# Side-chain swaps in an antibody Fv directed at a Veillonella DNA-binding protein

The target is a sigma factor-like helix-turn-helix DNA-binding protein from Veillonella.

Target sequence (residues cited without a prefix): MDKDKALAEDIRRICHDIVKDVAGTVAKRKVNYYKSTERRLYAYSTLKVNIENYKKDLEDIKVESFERSKDFVTFMSNSGTKMQTDIETLREAKTLEIKRKMHIDECEIKEVDRALDAIANEEYKDIIRLYYFESKPQEEIAKLLHCVETTVWRQRKRLVDKLAIILYGADAVK

Starting Fv (heavy chain H:, light chain L:, each numbered sequentially): VH: EVQLLESGGGLVQPGGSLRLSCAASGFTVSEVDMNWVRQAPGKGLEWVSSIWGYSGVTYYADSVKGRFTISRDNSKNTLYLQMNSLRAEDTAVYYCAGDLDDEYDYVWGQGTTVTVSS VL: DIQMTQSPSSLSASVGDRVTITCRSSQRIYDMLNWYQQKPGKAPKLLIFVADNLQSGVPSRFRGSGSETDFTLTISGLQPEDSATYYCQQDGGPRITFGGGTKVEIK

All structures and effects on binding described here are computed, and are plausible estimates rather than measurements.

(1) H:S55N enlarges a CDR-H2 serine that only grazes A43 of the target. After this swap, the binder is predicted to hold the target more loosely than does the parent, meaning the best design so far. The asparagine cannot be placed reliably, so no contacts account for the loss.

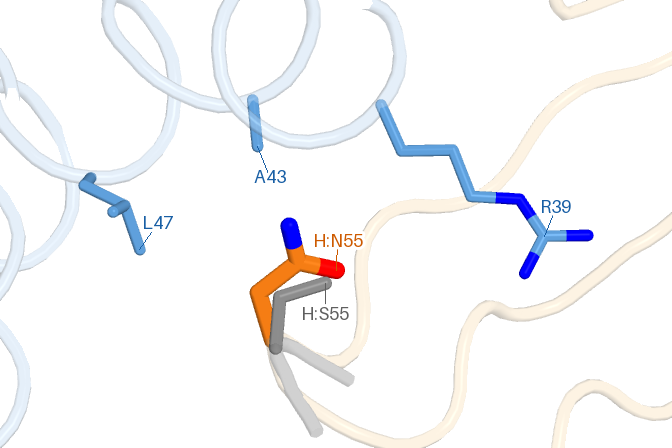
H:S55N beside target R39, A43 and L47, with the old side chain gray, the new one orange and target residues blue. Each close-up shows one of several predicted models, with close polar atoms joined by dashes; the text counts only contacts that most of the models share.

(2) Consider L:Y30V in CDR-L1, where the tyrosine lies against Y34, W153, R156 and K157, hydrogen bonding to Y34 and to the backbone of W153 and K157. Predicted affinity is raised, and the variant becomes the parent. Valine keeps the packing with Y34, W153 and K157 without the hydrogen bonds, while L:R28 now meets T150 and L:M32 meets N32. A compact nonpolar residue may let the loop settle better on this surface.

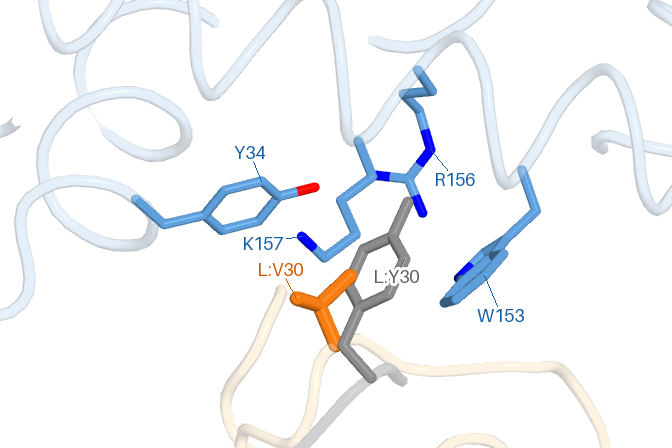
L:Y30V with target Y34, W153, R156 and K157.

(3) L:P94V replaces a CDR-L3 proline resting on Y42. Of the parent and the variant, neither is predicted to bind better, and proline stays. Valine makes the same contact, suggesting that either small nonpolar residue can cover the ring.

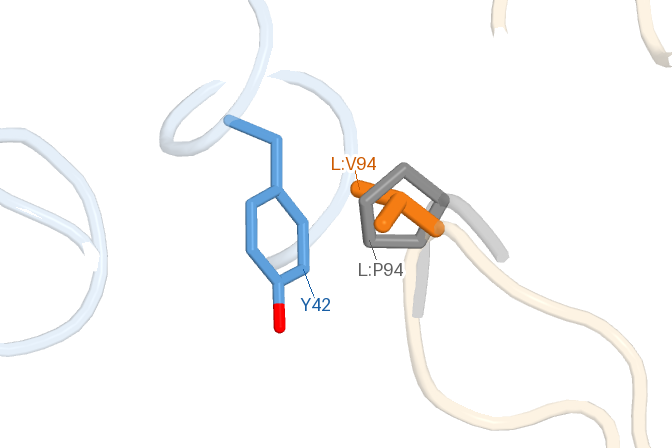
L:P94V with target Y42.

(4) H:D33N neutralizes a CDR-H1 aspartate that lies against R39 and forms a salt bridge with it. The modelled hold on the target is looser than the parent's. Asparagine retains the packing but loses the bridge, and L:R28 leaves T150. H:D99 and L:D91 both gain bridges to R39, which apparently do not make up for the missing charge.

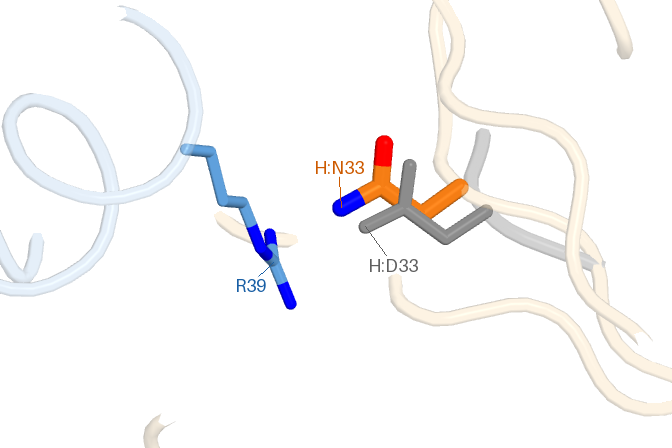
H:D33N with target R39.

(5) Consider H:D101I, at a CDR-H3 aspartate that merely brushes K30. Computed affinity rises relative to the parent, and the swap is carried forward. Isoleucine fits against N32, K35 and R39, and H:D99 gains a salt bridge to R39. Lysine and arginine have long aliphatic stems, and covering them probably contributes more than an acid with no close partner.

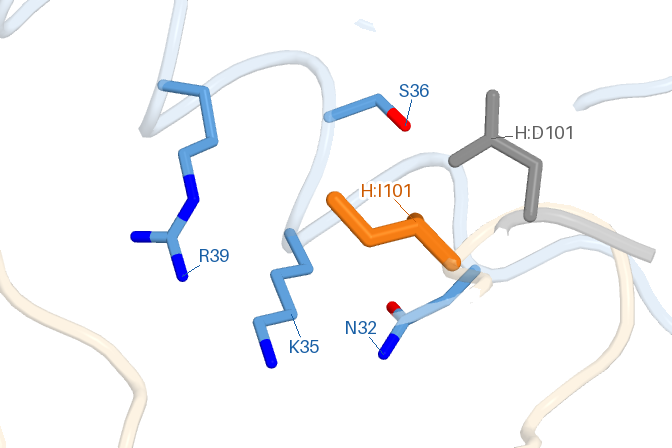
H:D101I with target N32, K35, S36 and R39.

(6) H:E31H alters a CDR-H1 glutamate with no persistent target contact. Neither design is the better binder in the prediction, so the parent stands. Histidine also finds no lasting partner, which likely explains the indifference.

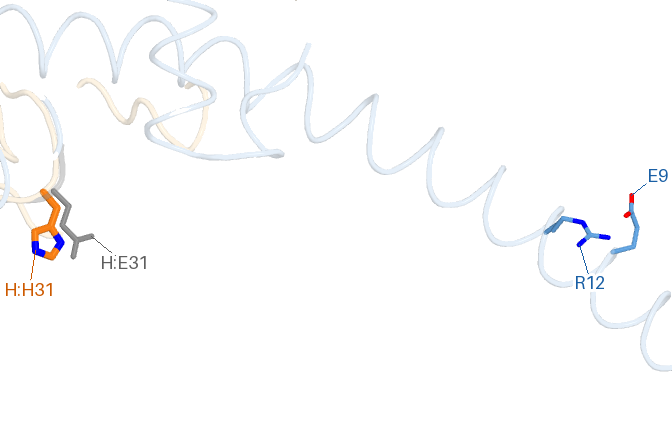
H:E31H with target E9 and R12.

(7) H:D99W puts tryptophan in place of the CDR-H3 aspartate that bridges K35 and R39. After the swap, the binder is expected to hold the target less tightly than the parent does. Tryptophan makes no stable contact, H:Y104 comes away from V31 and N32, and L:R28 loses a salt bridge to E149. Lost charge pairing and added bulk may both contribute.

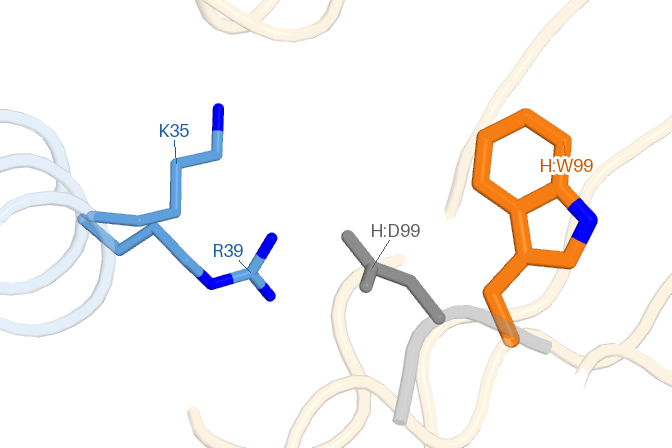
H:D99W with target K35 and R39.

(8) Consider L:M32Y, where the CDR-L1 methionine sits against N32, Y34 and K35. Relative to the parent, predicted affinity is lowered. Tyrosine keeps these neighbors and adds a hydrogen bond to N32, so the contacts do not explain the result. The rigid ring may simply fit less well than a flexible chain.

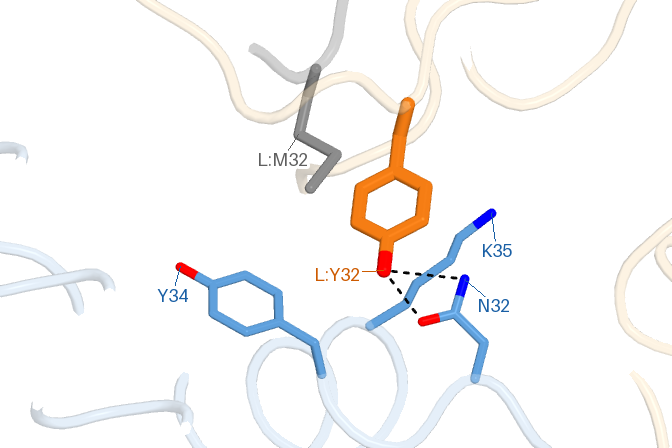
L:M32Y with target N32, Y34 and K35.

(9) L:G92M adds a side chain to a CDR-L3 glycine in marginal contact with E38, R39 and Y42. Of the two designs, the parent is by far the better predicted binder. No dependable placement emerges for the methionine. There may be too little room for it, or the loop may need a backbone conformation that favors glycine.

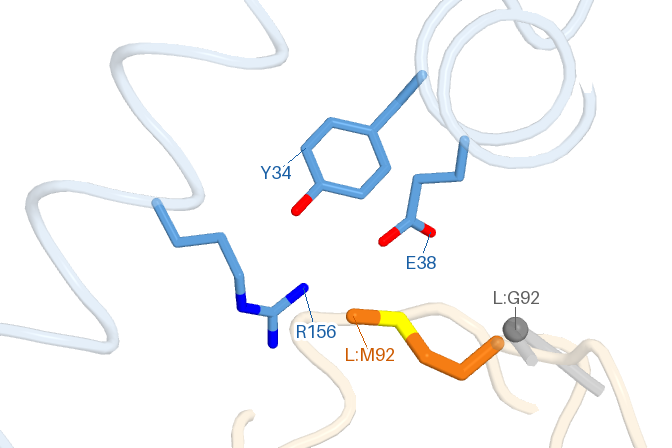
L:G92M with target Y34, E38 and R156.

(10) L:G92R places a positive residue at the same glycine, on the fringe of E38, R39 and Y42. The binder is predicted to hold the target far more loosely than the parent does. Its modelled geometry is again uncertain. Since neutral and charged replacements fare alike, even with acidic E38 nearby, size or backbone shape is a likelier cause than charge.

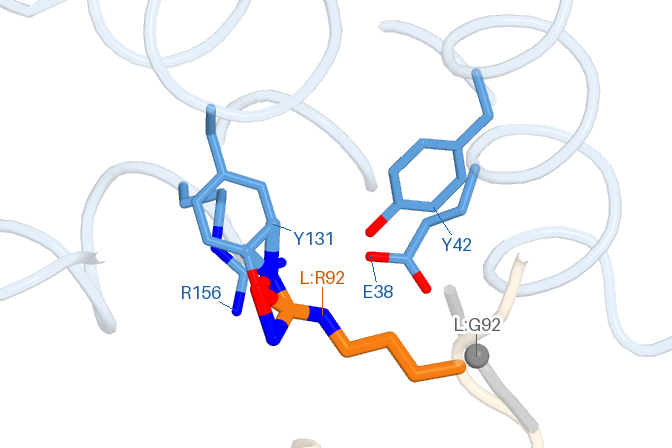
L:G92R with target E38, Y42, Y131 and R156.

(11) Consider H:S55D, which turns the serine skimming A43 into an acid. Computed affinity falls below the parent's. Aspartate rests more fully on A43, but H:D99 loses its bridge to R39. Taken with H:S55N, this suggests that larger polar groups are poorly suited to the nonpolar surface at A43.

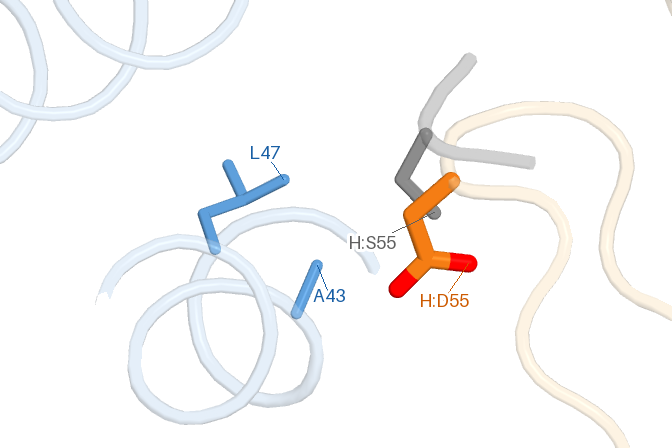
H:S55D with target A43 and L47.

(12) H:Y54R replaces a CDR-H2 tyrosine that lies against R40 and E108 and hydrogen bonds to the latter. The better predicted binder is the variant, which becomes the parent. Arginine still lies along R40 and now forms a salt bridge with E108. That pairing presumably outweighs the repulsion between the neighboring arginines.

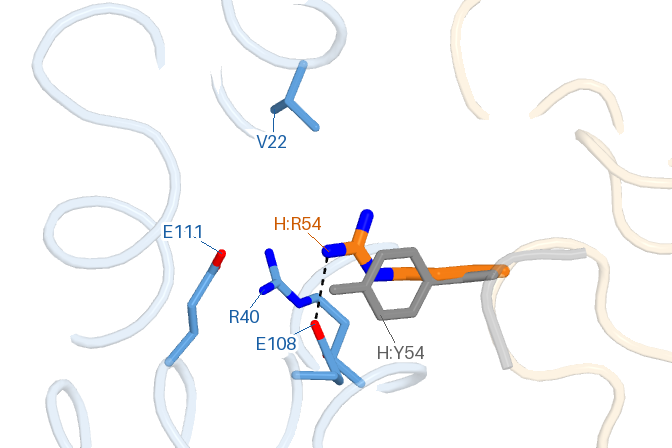
H:Y54R with target V22, R40, E108 and E111.

(13) L:V30M lengthens the valine that contacts Y34, W153 and K157. After the swap, the modelled grip is weaker than the parent's. Methionine reaches the same residues, but H:I101 parts from R39 and L:M32 from N32. As valine outperforms both tyrosine and methionine, a short side chain here seems to help other residues seat themselves.

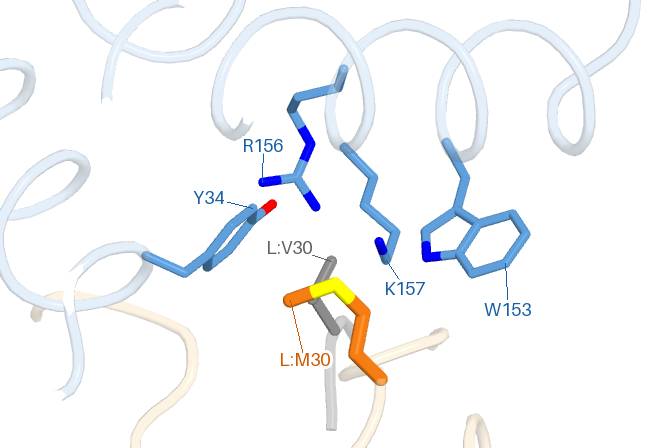
L:V30M with target Y34, W153, R156 and K157.

(14) Consider H:D99N, which keeps the size of the aspartate paired with K35 and R39 but removes its charge. Expected affinity is lower than the parent's. Asparagine only grazes those residues and H:I101 loses its packing against both, while H:Y104 trades a hydrogen bond to the V31 backbone for one to N32. With bulk essentially unchanged, the charge itself appears to matter.

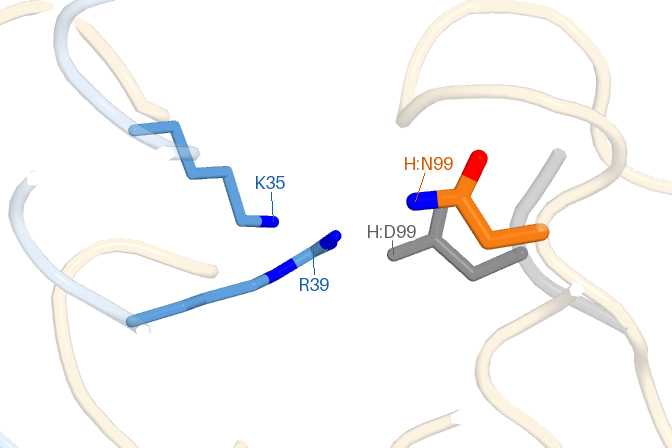
H:D99N with target K35 and R39, the parent superimposed on the variant's pose.

(15) H:Y59W enlarges a CDR-H2 aromatic residue in light contact with Y42. Of the two designs, the variant is predicted to bind better, and it becomes the parent. Tryptophan also scarcely reaches Y42, so its own contact does not explain the gain. Elsewhere, H:W52 gains contact with A43 and H:I101 with N32, and H:R54 adds a salt bridge to E111, although H:Y104 loses its hydrogen bond to the V31 backbone. The benefit may be indirect, through a shift in how the loops sit.

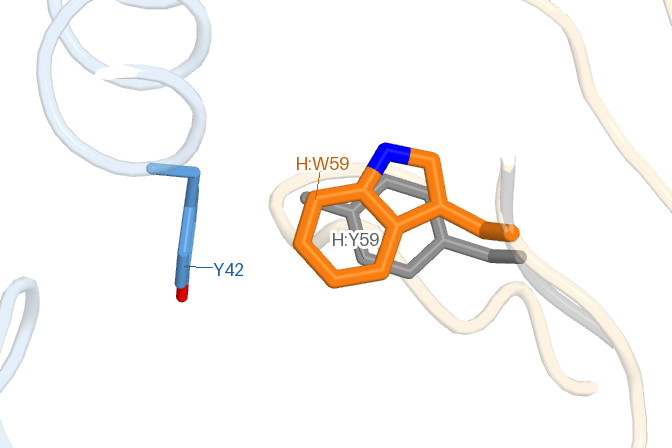
H:Y59W with target Y42.

(16) H:D99N is now made in the parent carrying H:W59, where the aspartate still bridges K35 and R39. The variant is predicted to hold the target far more loosely. Both bridges vanish, and packing is lost between H:D33 and R39 and between H:I101 and both N32 and K35. L:D91 gains a bridge to R39 and H:Y104 a hydrogen bond to the N32 backbone, evidently without compensating. In both backgrounds, the acid seems to support the packing around it.

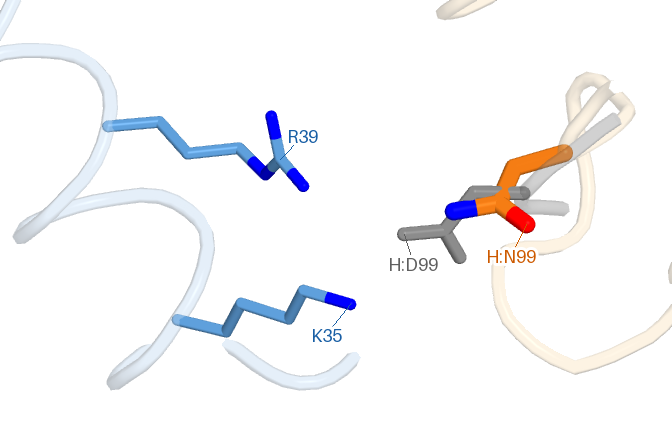
H:D99N with target K35 and R39.

(17) Consider H:E103D, which shortens a CDR-H3 glutamate lacking any consistent target contact. Predicted affinity is essentially neither raised nor lowered, and the parent is retained. Aspartate just reaches K30, probably too lightly to matter.

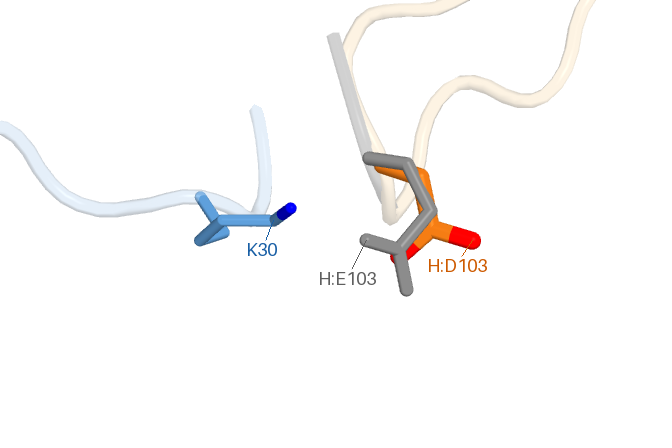
H:E103D with target K30.

The best design overall is variant 15, which carries H:Y54R/H:Y59W/H:D101I/L:Y30V. It is predicted to bind far better than the starting Fv, and its interface is modelled with confidence.

Final sequence: VH: EVQLLESGGGLVQPGGSLRLSCAASGFTVSEVDMNWVRQAPGKGLEWVSSIWGRSGVTWYADSVKGRFTISRDNSKNTLYLQMNSLRAEDTAVYYCAGDLIDEYDYVWGQGTTVTVSS VL: DIQMTQSPSSLSASVGDRVTITCRSSQRIVDMLNWYQQKPGKAPKLLIFVADNLQSGVPSRFRGSGSETDFTLTISGLQPEDSATYYCQQDGGPRITFGGGTKVEIK

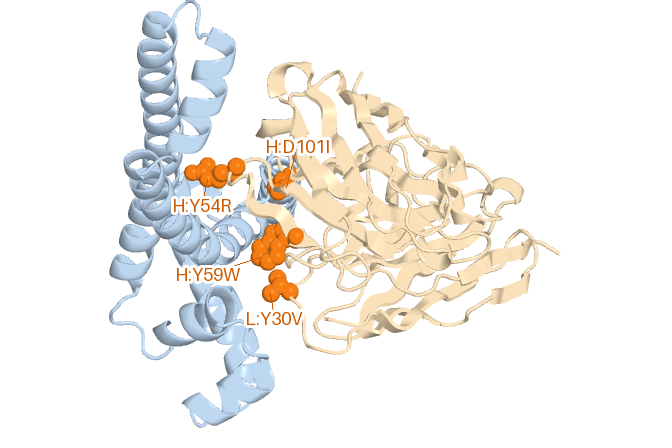
The whole final complex, with the target pale blue, the binder pale orange and side chains that differ from the start as orange spheres.

The predictions favor a binder that meets K35 and R39 with both charge and nonpolar cover: aspartates at H:33 and H:99, alongside the unvaried L:D91, and isoleucine at H:101. In CDR-H2 they favor arginine at H:54 to pair with E108 and E111, a small serine at H:55 and tryptophan at H:59. In the light chain they prefer compact valine at L:30 against Y34 and K157, flexible methionine at L:32 and glycine at L:92, while proline or valine serves at L:94. H:W52, H:V57, H:D102, H:Y104, L:R28, L:I29 and L:E68 also form the modelled interface, though their preferences are untested. The changes to avoid, on these predictions, are long side chains at L:92, loss of the acid at H:33 or H:99, and added bulk at L:30, L:32 or H:55.